# Designing an antibody Fv against a Latilactobacillus DUF1827 family protein

The target is a DUF1827 family protein from Latilactobacillus: MRLINITNSYHRLVTQQLATTKADYVSVYSLGKTTVLFTRSSKTREILLKNDKRHIQQAEIDFVLKELVDIDSTDDVEILNDGSLVEITIPTPSTTAS

Starting Fv, numbered sequentially along each chain: VH: QVQLQESGAEVMKPGASVKISCKATGYKFTKYWMEWVKQRPGHGLEWIGEIDPGKGTAYYNEKFKGKATFTADTSSNTAYMQLSSLTSEDSAVYYCARFTASGLYWGQGTTLTVSS VL: DIELTQSPATLSVTPGDSVSLSCRASQSVSTKLHWYQQKSHESPRLLIKYISRRNSGIPSRFSGSGSGTDFTLSINSVETEDFGMYFCQQQYSNPITFGGGTKLEIK

Structure prediction before any mutation:
Amino acid sequence: MRLINITNSYHRLVTQQLATTKADYVSVYSLGKTTVLFTRSSKTREILLKNDKRHIQQAEIDFVLKELVDIDSTDDVEILNDGSLVEITIPTPSTTAS
Amino acid sequence: QVQLQESGAEVMKPGASVKISCKATGYKFTKYWMEWVKQRPGHGLEWIGEIDPGKGTAYYNEKFKGKATFTADTSSNTAYMQLSSLTSEDSAVYYCARFTASGLYWGQGTTLTVSS
Amino acid sequence: DIELTQSPATLSVTPGDSVSLSCRASQSVSTKLHWYQQKSHESPRLLIKYISRRNSGIPSRFSGSGSGTDFTLSINSVETEDFGMYFCQQQYSNPITFGGGTKLEIK
């Protein structure tokens, strides 16, 4: 599996996400046919996985957590799995937005 | 098991300062932001601000800048909020709350009464 | 700031009644909308997270629904221990904001 940065193709979504969430950083990736939205703020890192054709696989979830977030066994991770849409939230105090 | 134990109720005179403590147990204190919330009848719940306990970085709601000051002591796993120049408007219940991915985990609250 | 407006301010009901509490956000909060119960002289208790997911140990008579800016907490067949304050909270963006609350009281 491989993440391909496609942020430039999603400039409207990125601009809207930055404005509405007041995030430090927003990026978009393709993981095969799965689209990955990464949003980083001072309090959270958020990953949204979406696939229009099938359910998100556990291997995709595990891969994005490994590649986009440095998680250890003590991290509080919330995963809202809605089949073709998965939302992952990781709280982090490591970087401030302002 | 996670617990946030706040300091006991305070009765203060106008113009004084007070420091409310929030002792955290059952989790890694520096991994989570600590939130502070004010509750008054008729004004509901108001977010005062937050502190990163590991770095000591604090952010304040504009309404409370100059009123509240946050600190954290990682050796005792205790967060503190100091309120300065107390007035009757500062009489409230004050909560510390751990920020989590699934909402807030609340302390038991500290009642502050400011009376002349 | 994202304003959360709850209605009604007070619901007076008899045990066994079913009720719905409204929370409206001034702009989208995505899925980051949570519901709390607060009884007199107690700290808030998390009921519903992410709009519709019951927290561990919360009875099935509590449910949440909605999307975007309109959210509802429903209580099917209110029990005597359910009386108290209910409020919504968003953590989509800072500042964290809360609804003004709905008081559920015995008729």

All structures and binding effects described here were predicted by computation, not measured.

## Trial 1: Heavy-chain A101W

Relative to the starting design, heavy-chain A101W weakened the predicted association with the target. The mutation replaced a small CDR-H3 side chain with a bulky indole. Neither version settled into a reliable pose, so contacts could not explain the decline. The starting sequence remained the working design.

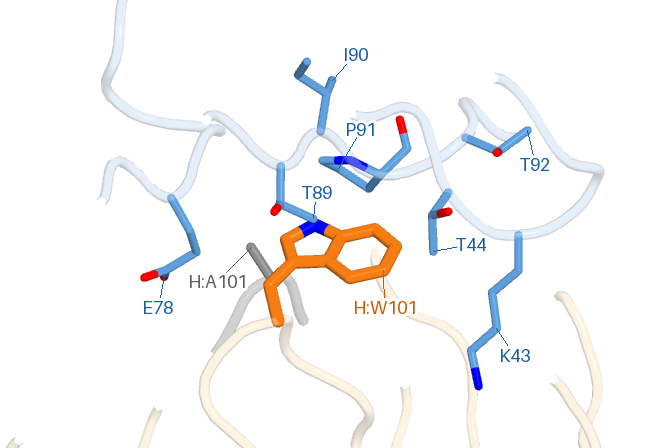
Heavy-chain A101W near target Glu78, Thr89 and Pro91, with the old side chain gray, the new one orange and target residues blue. Throughout, dashed lines are the polar contacts of just the one model drawn; the text counts only contacts that most of the models share.

## Trial 2: Light-chain R53K

Incorporating light-chain R53K boosted predicted affinity. With arginine at this CDR-L2 position, the complex had been poorly defined. With lysine, a credible pose emerged, in which the new side chain formed a salt bridge with target Glu78. Both residues are positive, so charge alone could not account for the gain; perhaps the slimmer lysine fitted more easily. R53K entered the working design.

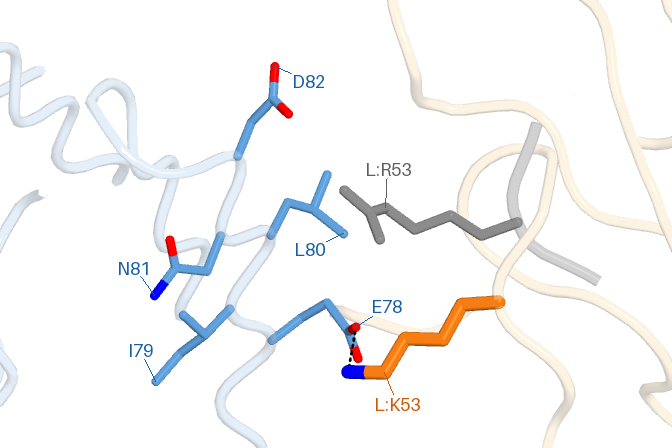
Light-chain R53K with target Glu78, Ile79 and Leu80.

## Trial 3: Light-chain Y92L

The modelled grip of the light-chain Y92L variant neither tightened nor loosened appreciably. In CDR-L3, tyrosine had only grazed target Thr20. Leucine rested against target Thr21, and light-chain Ser93 picked up contact with target Lys22. These additions apparently counted for little, and tyrosine stayed.

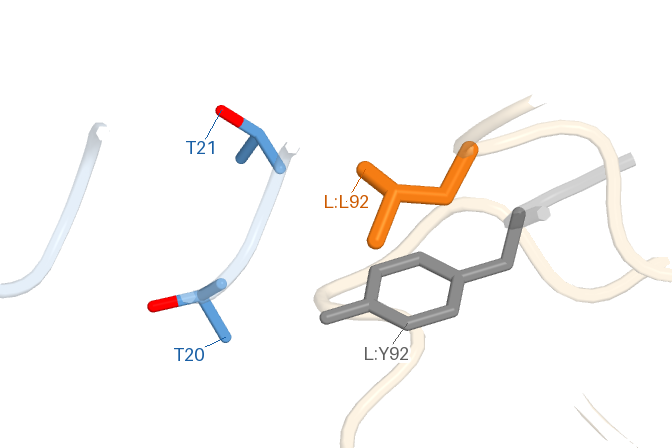
Light-chain Y92L with target Thr20 and Thr21.

## Trial 4: Heavy-chain D52Y

Heavy-chain D52Y was predicted to leave the Fv binding about as tightly. The CDR-H2 aspartate had hydrogen-bonded to and packed against target Ser94, whereas tyrosine lay against target Pro93.

Elsewhere, heavy-chain Phe99 and Ala101 gained packing with target Pro91 and Glu78, respectively. Heavy-chain Thr30 lost its backbone hydrogen bond to Ser94, and light-chain Lys49 lost its packing on Glu78. Gains and losses seemed to cancel, and the mutation was not kept.

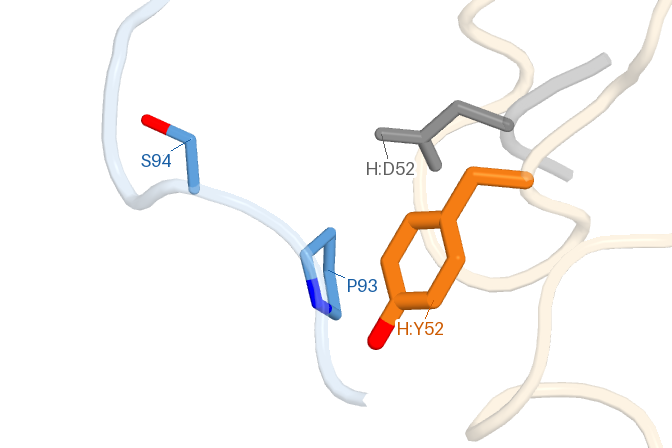
Heavy-chain D52Y with target Pro93 and Ser94.

## Trial 5: Light-chain K49N

With light-chain K49N in place, predicted binding was far worse. Although a framework residue, Lys49 had both packed against target Glu78 and formed a salt bridge with it. Asparagine is shorter and neutral, and the variant had no dependable pose. This suggested that Glu78 needed the lysine's reach and charge, even with light-chain Lys53 nearby. Lys49 was retained.

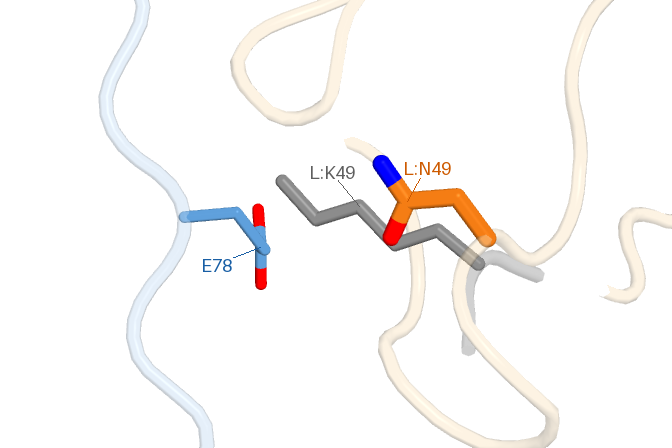
Light-chain K49N with target Glu78, the variant overlaid on the earlier design's pose.

## Trial 6: Heavy-chain S102L

Against the working design, heavy-chain S102L greatly weakened the computed association. This CDR-H3 serine had hydrogen-bonded to target Glu78. Leucine removed the hydroxyl and added nonpolar bulk, and the pose became uncertain. Lost bonding, crowding or both could have been responsible. Serine stayed.

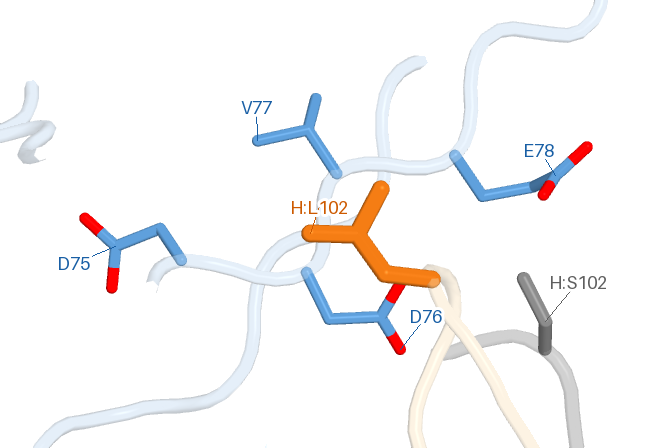
Heavy-chain S102L with target Asp76, Val77 and Glu78, the variant overlaid on the earlier design's pose.

## Trial 7: Heavy-chain G54A

Introducing heavy-chain G54A reduced predicted affinity. The CDR-H2 glycine had made a backbone hydrogen bond to target Ser94. Alanine merely brushed target Ser94 and Thr96, and the backbone bond from heavy-chain Thr30 to Ser94 also disappeared. The methyl group may have disturbed this polar arrangement while offering no hydrogen bond of its own. Glycine was kept.

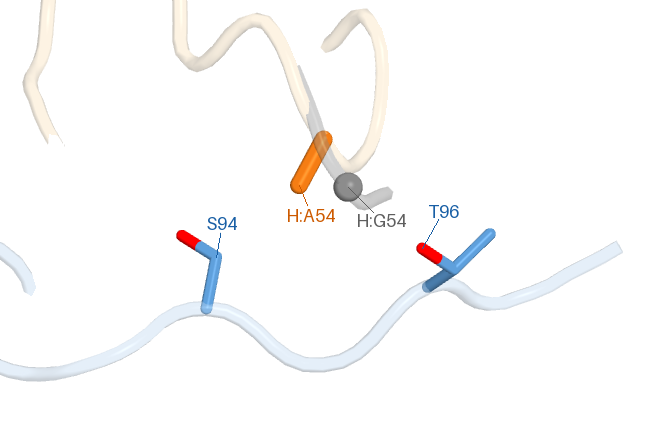
Heavy-chain G54A with target Ser94 and Thr96.

## Trial 8: Heavy-chain A101V

The predicted grip of the heavy-chain A101V variant tightened greatly. Alanine had made a backbone hydrogen bond to target Asp76 and packed against Asp76, Thr89 and Pro91. Valine preserved all this and also reached the target's nonpolar Val77 and Ile90.

The gain came despite heavy-chain Thr30 losing its backbone bond to target Ser94 and heavy-chain Tyr32 losing its packing on Pro91. Valine probably filled a small hydrophobic hollow that alanine had left partly empty. Tryptophan, tried on the starting sequence, may have been too large for it. A101V joined the working design.

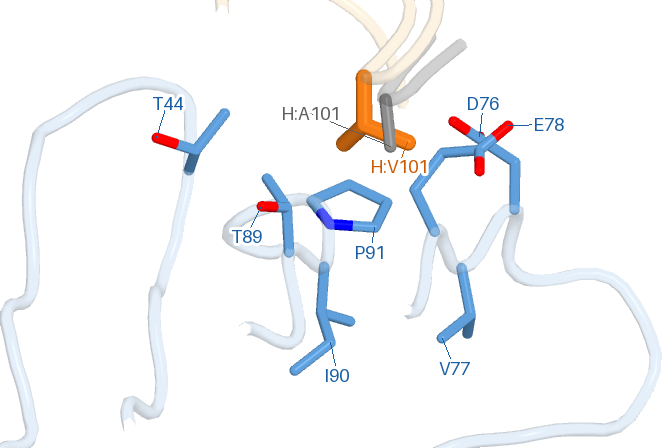
Heavy-chain A101V with target Asp76, Val77, Thr89, Ile90 and Pro91.

## Trial 9: Heavy-chain S102T

Heavy-chain S102T left the Fv binding far less tightly in the model. Serine had still been hydrogen-bonding to target Glu78, but threonine yielded no trustworthy pose despite keeping a hydroxyl. Together with the leucine result, this suggested a cramped site where even an extra methyl group was costly. Serine again stayed.

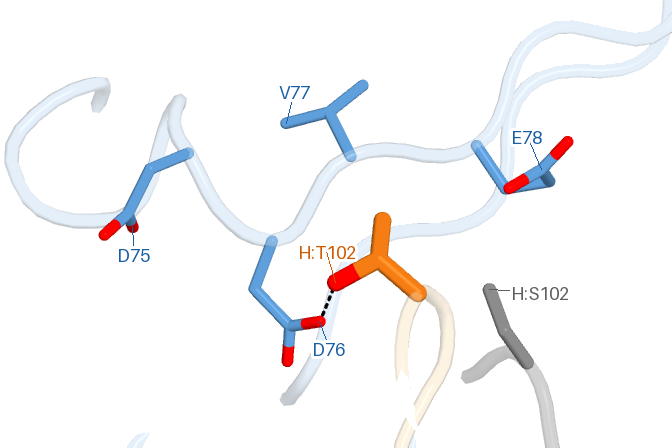
Heavy-chain S102T with target Asp76, Val77 and Glu78.

## Trial 10: Heavy-chain W33Y and G54D

With heavy-chain W33Y and G54D together, expected binding was far worse. Trp33 in CDR-H1 had hydrogen-bonded to the backbone of target Ser42 and packed against Lys43. Gly54 by now only skimmed target Ser94, Thr96 and Ala97.

The variant lacked a convincing pose. Losing the broad indole could have mattered, as could placing a charge where glycine had been, but the effects could not be separated. Neither mutation was kept.

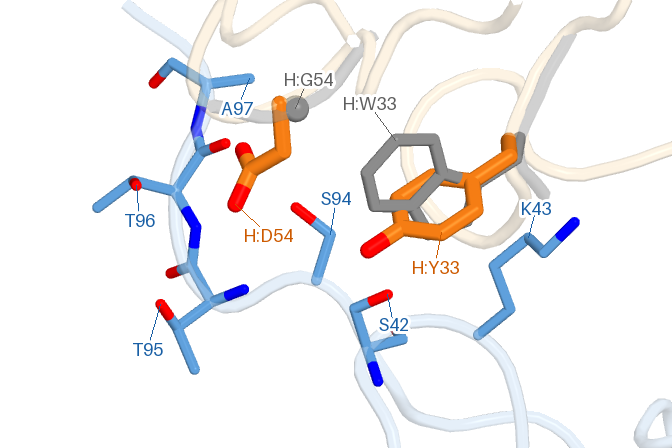
Heavy-chain W33Y and G54D with target Ser42, Lys43, Ser94 and Thr96, the variant overlaid on the earlier design's pose.

## Trial 11: Light-chain Y92M

Compared with the working design, light-chain Y92M left the predicted association essentially unchanged. Tyrosine had been packing against target Thr20 and Thr21, while the flexible methionine made only glancing contact with Thr20. As in trial 3, packing here seemed to contribute little. The mutation was dropped.

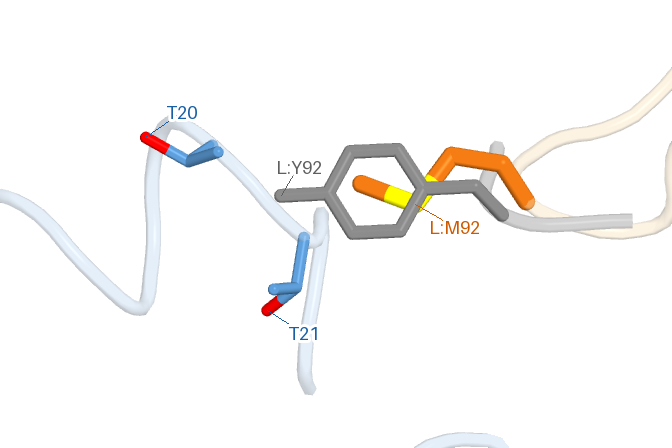
Light-chain Y92M with target Thr20 and Thr21.

## Trial 12: Heavy-chain G54S

Incorporating heavy-chain G54S did not appreciably alter predicted affinity. Where glycine had lightly touched target Ser94, Thr96 and Ala97, serine hydrogen-bonded to Ser94, which may be why it was tolerated when alanine had not been.

Heavy-chain Tyr32 gained a hydrogen bond to target Asp75, and light-chain Lys32 gained one to target Thr89. However, heavy-chain Lys31 lost its salt bridges to target Asp72 and Asp75. The exchange appeared even, and glycine remained.

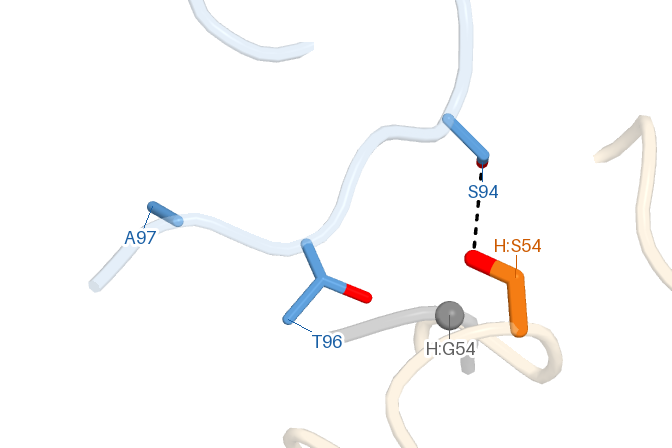
Heavy-chain G54S with target Ser94, Thr96 and Ala97.

## Trial 13: Heavy-chain Y32N and light-chain T31N

The computed grip tightened in the variant carrying heavy-chain Y32N and light-chain T31N. In CDR-H1, tyrosine had packed against target Asp76; asparagine hydrogen-bonded to it instead, an amide being a natural partner for a carboxylate. In CDR-L1, asparagine kept threonine's hydrogen bond to target Glu87 but gave up its packing on Leu80. Light-chain Tyr92 also gained a hydrogen bond to the backbone of target Thr20.

Neither mutation was tested alone, so the credit belonged to the pair. Both entered the working design.

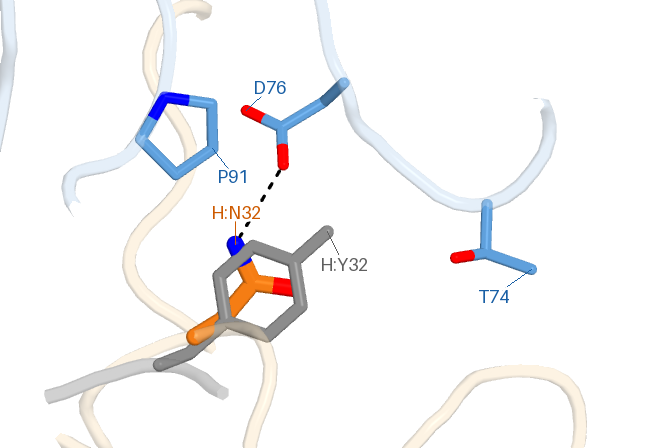
Heavy-chain Y32N with target Thr74, Asp76 and Pro91.

## Trial 14: Light-chain Y92L

On this updated background, light-chain Y92L was predicted to leave binding about as tight. Tyrosine's hydrogen bond to the target Thr20 backbone vanished, and leucine found no persistent contact. That bond therefore seemed dispensable. The working design was unchanged.

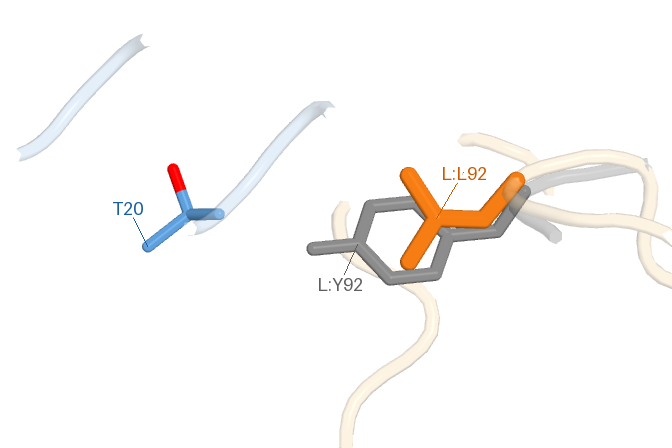
Light-chain Y92L with target Thr20.

## Trial 15: Heavy-chain E35L and T100I

With heavy-chain E35L and T100I in place, modelled binding was far worse. Glu35 in CDR-H1 had formed a salt bridge with target Lys43, whereas leucine made no lasting contact. Thr100 in CDR-H3 had packed against target Asp76, which isoleucine scarcely reached. Heavy-chain Asn32 and the Val101 backbone also lost their hydrogen bonds to Asp76.

Heavy-chain Trp33 gained a hydrogen bond to the target Ser42 backbone, and light-chain Lys53 and Tyr92 gained packing on target Leu80 and Thr20, respectively. These evidently did not compensate. Nonpolar side chains probably suited the charged surroundings poorly, though neither mutation could be blamed alone. Both were discarded.

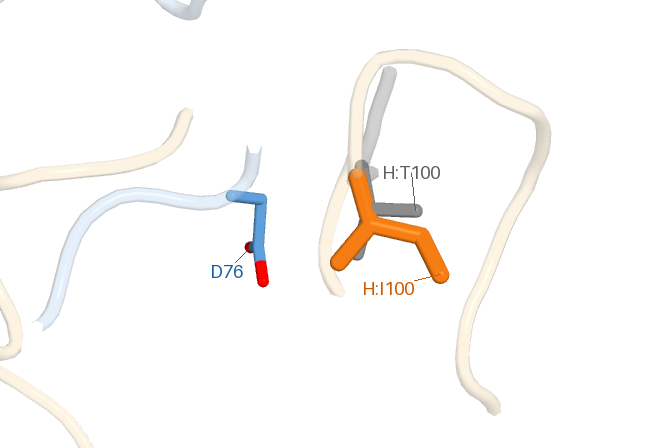
Heavy-chain T100I with target Asp76.

## The final design

The best design came from trial 13 and carried heavy-chain Y32N and A101V with light-chain T31N and R53K. It was predicted to bind far better than the start, with a confidently modelled interface.

Final sequence: VH: QVQLQESGAEVMKPGASVKISCKATGYKFTKNWMEWVKQRPGHGLEWIGEIDPGKGTAYYNEKFKGKATFTADTSSNTAYMQLSSLTSEDSAVYYCARFTVSGLYWGQGTTLTVSS VL: DIELTQSPATLSVTPGDSVSLSCRASQSVSNKLHWYQQKSHESPRLLIKYISKRNSGIPSRFSGSGSGTDFTLSINSVETEDFGMYFCQQQYSNPITFGGGTKLEIK

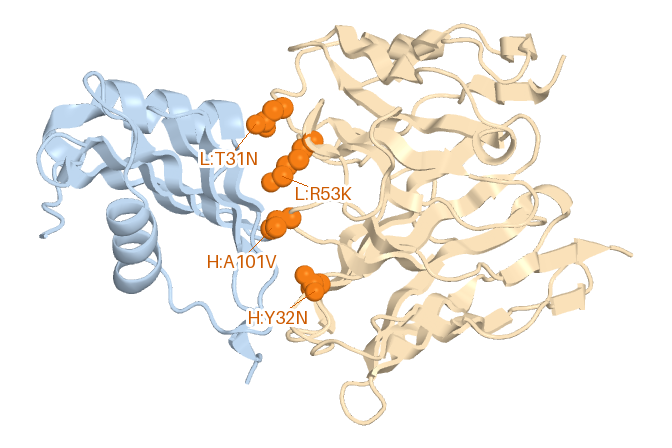
The whole final complex, with the target pale blue, the Fv pale orange and side chains that differ from the start as orange spheres.

## What this target wants from a binder

The predictions favored a compact hydrophobic residue surrounded by charged and polar partners. At heavy-chain position 101, valine did best, fitting against target Val77, Thr89, Ile90 and Pro91 while its backbone bonded to Asp76. Beside it, target Glu78 was best served by lysines at light-chain positions 49 and 53 and a small serine at heavy-chain position 102.

Other acidic target residues also had complementary partners in the final model. Heavy-chain Lys31 met Asp72 and Asp75, and heavy-chain Asn32 met Asp76. Light-chain Lys32 met Glu46 and Glu87, with light-chain Asn31 also bonding to Glu87. The target's positive Lys43 paired with heavy-chain Glu35 and Glu50, while heavy-chain Trp33 and Phe99 packed against it. These contacts looked worth preserving, although most were not tested individually.

The predictions argued against tryptophan at heavy-chain 101, larger side chains at heavy-chain 102, alanine at heavy-chain 54 and removal of the charge at light-chain 49. They also disfavored the heavy-chain pairs W33Y with G54D and E35L with T100I. Light-chain 92 and heavy-chain 52 tolerated the substitutions tried, but offered no predicted gain.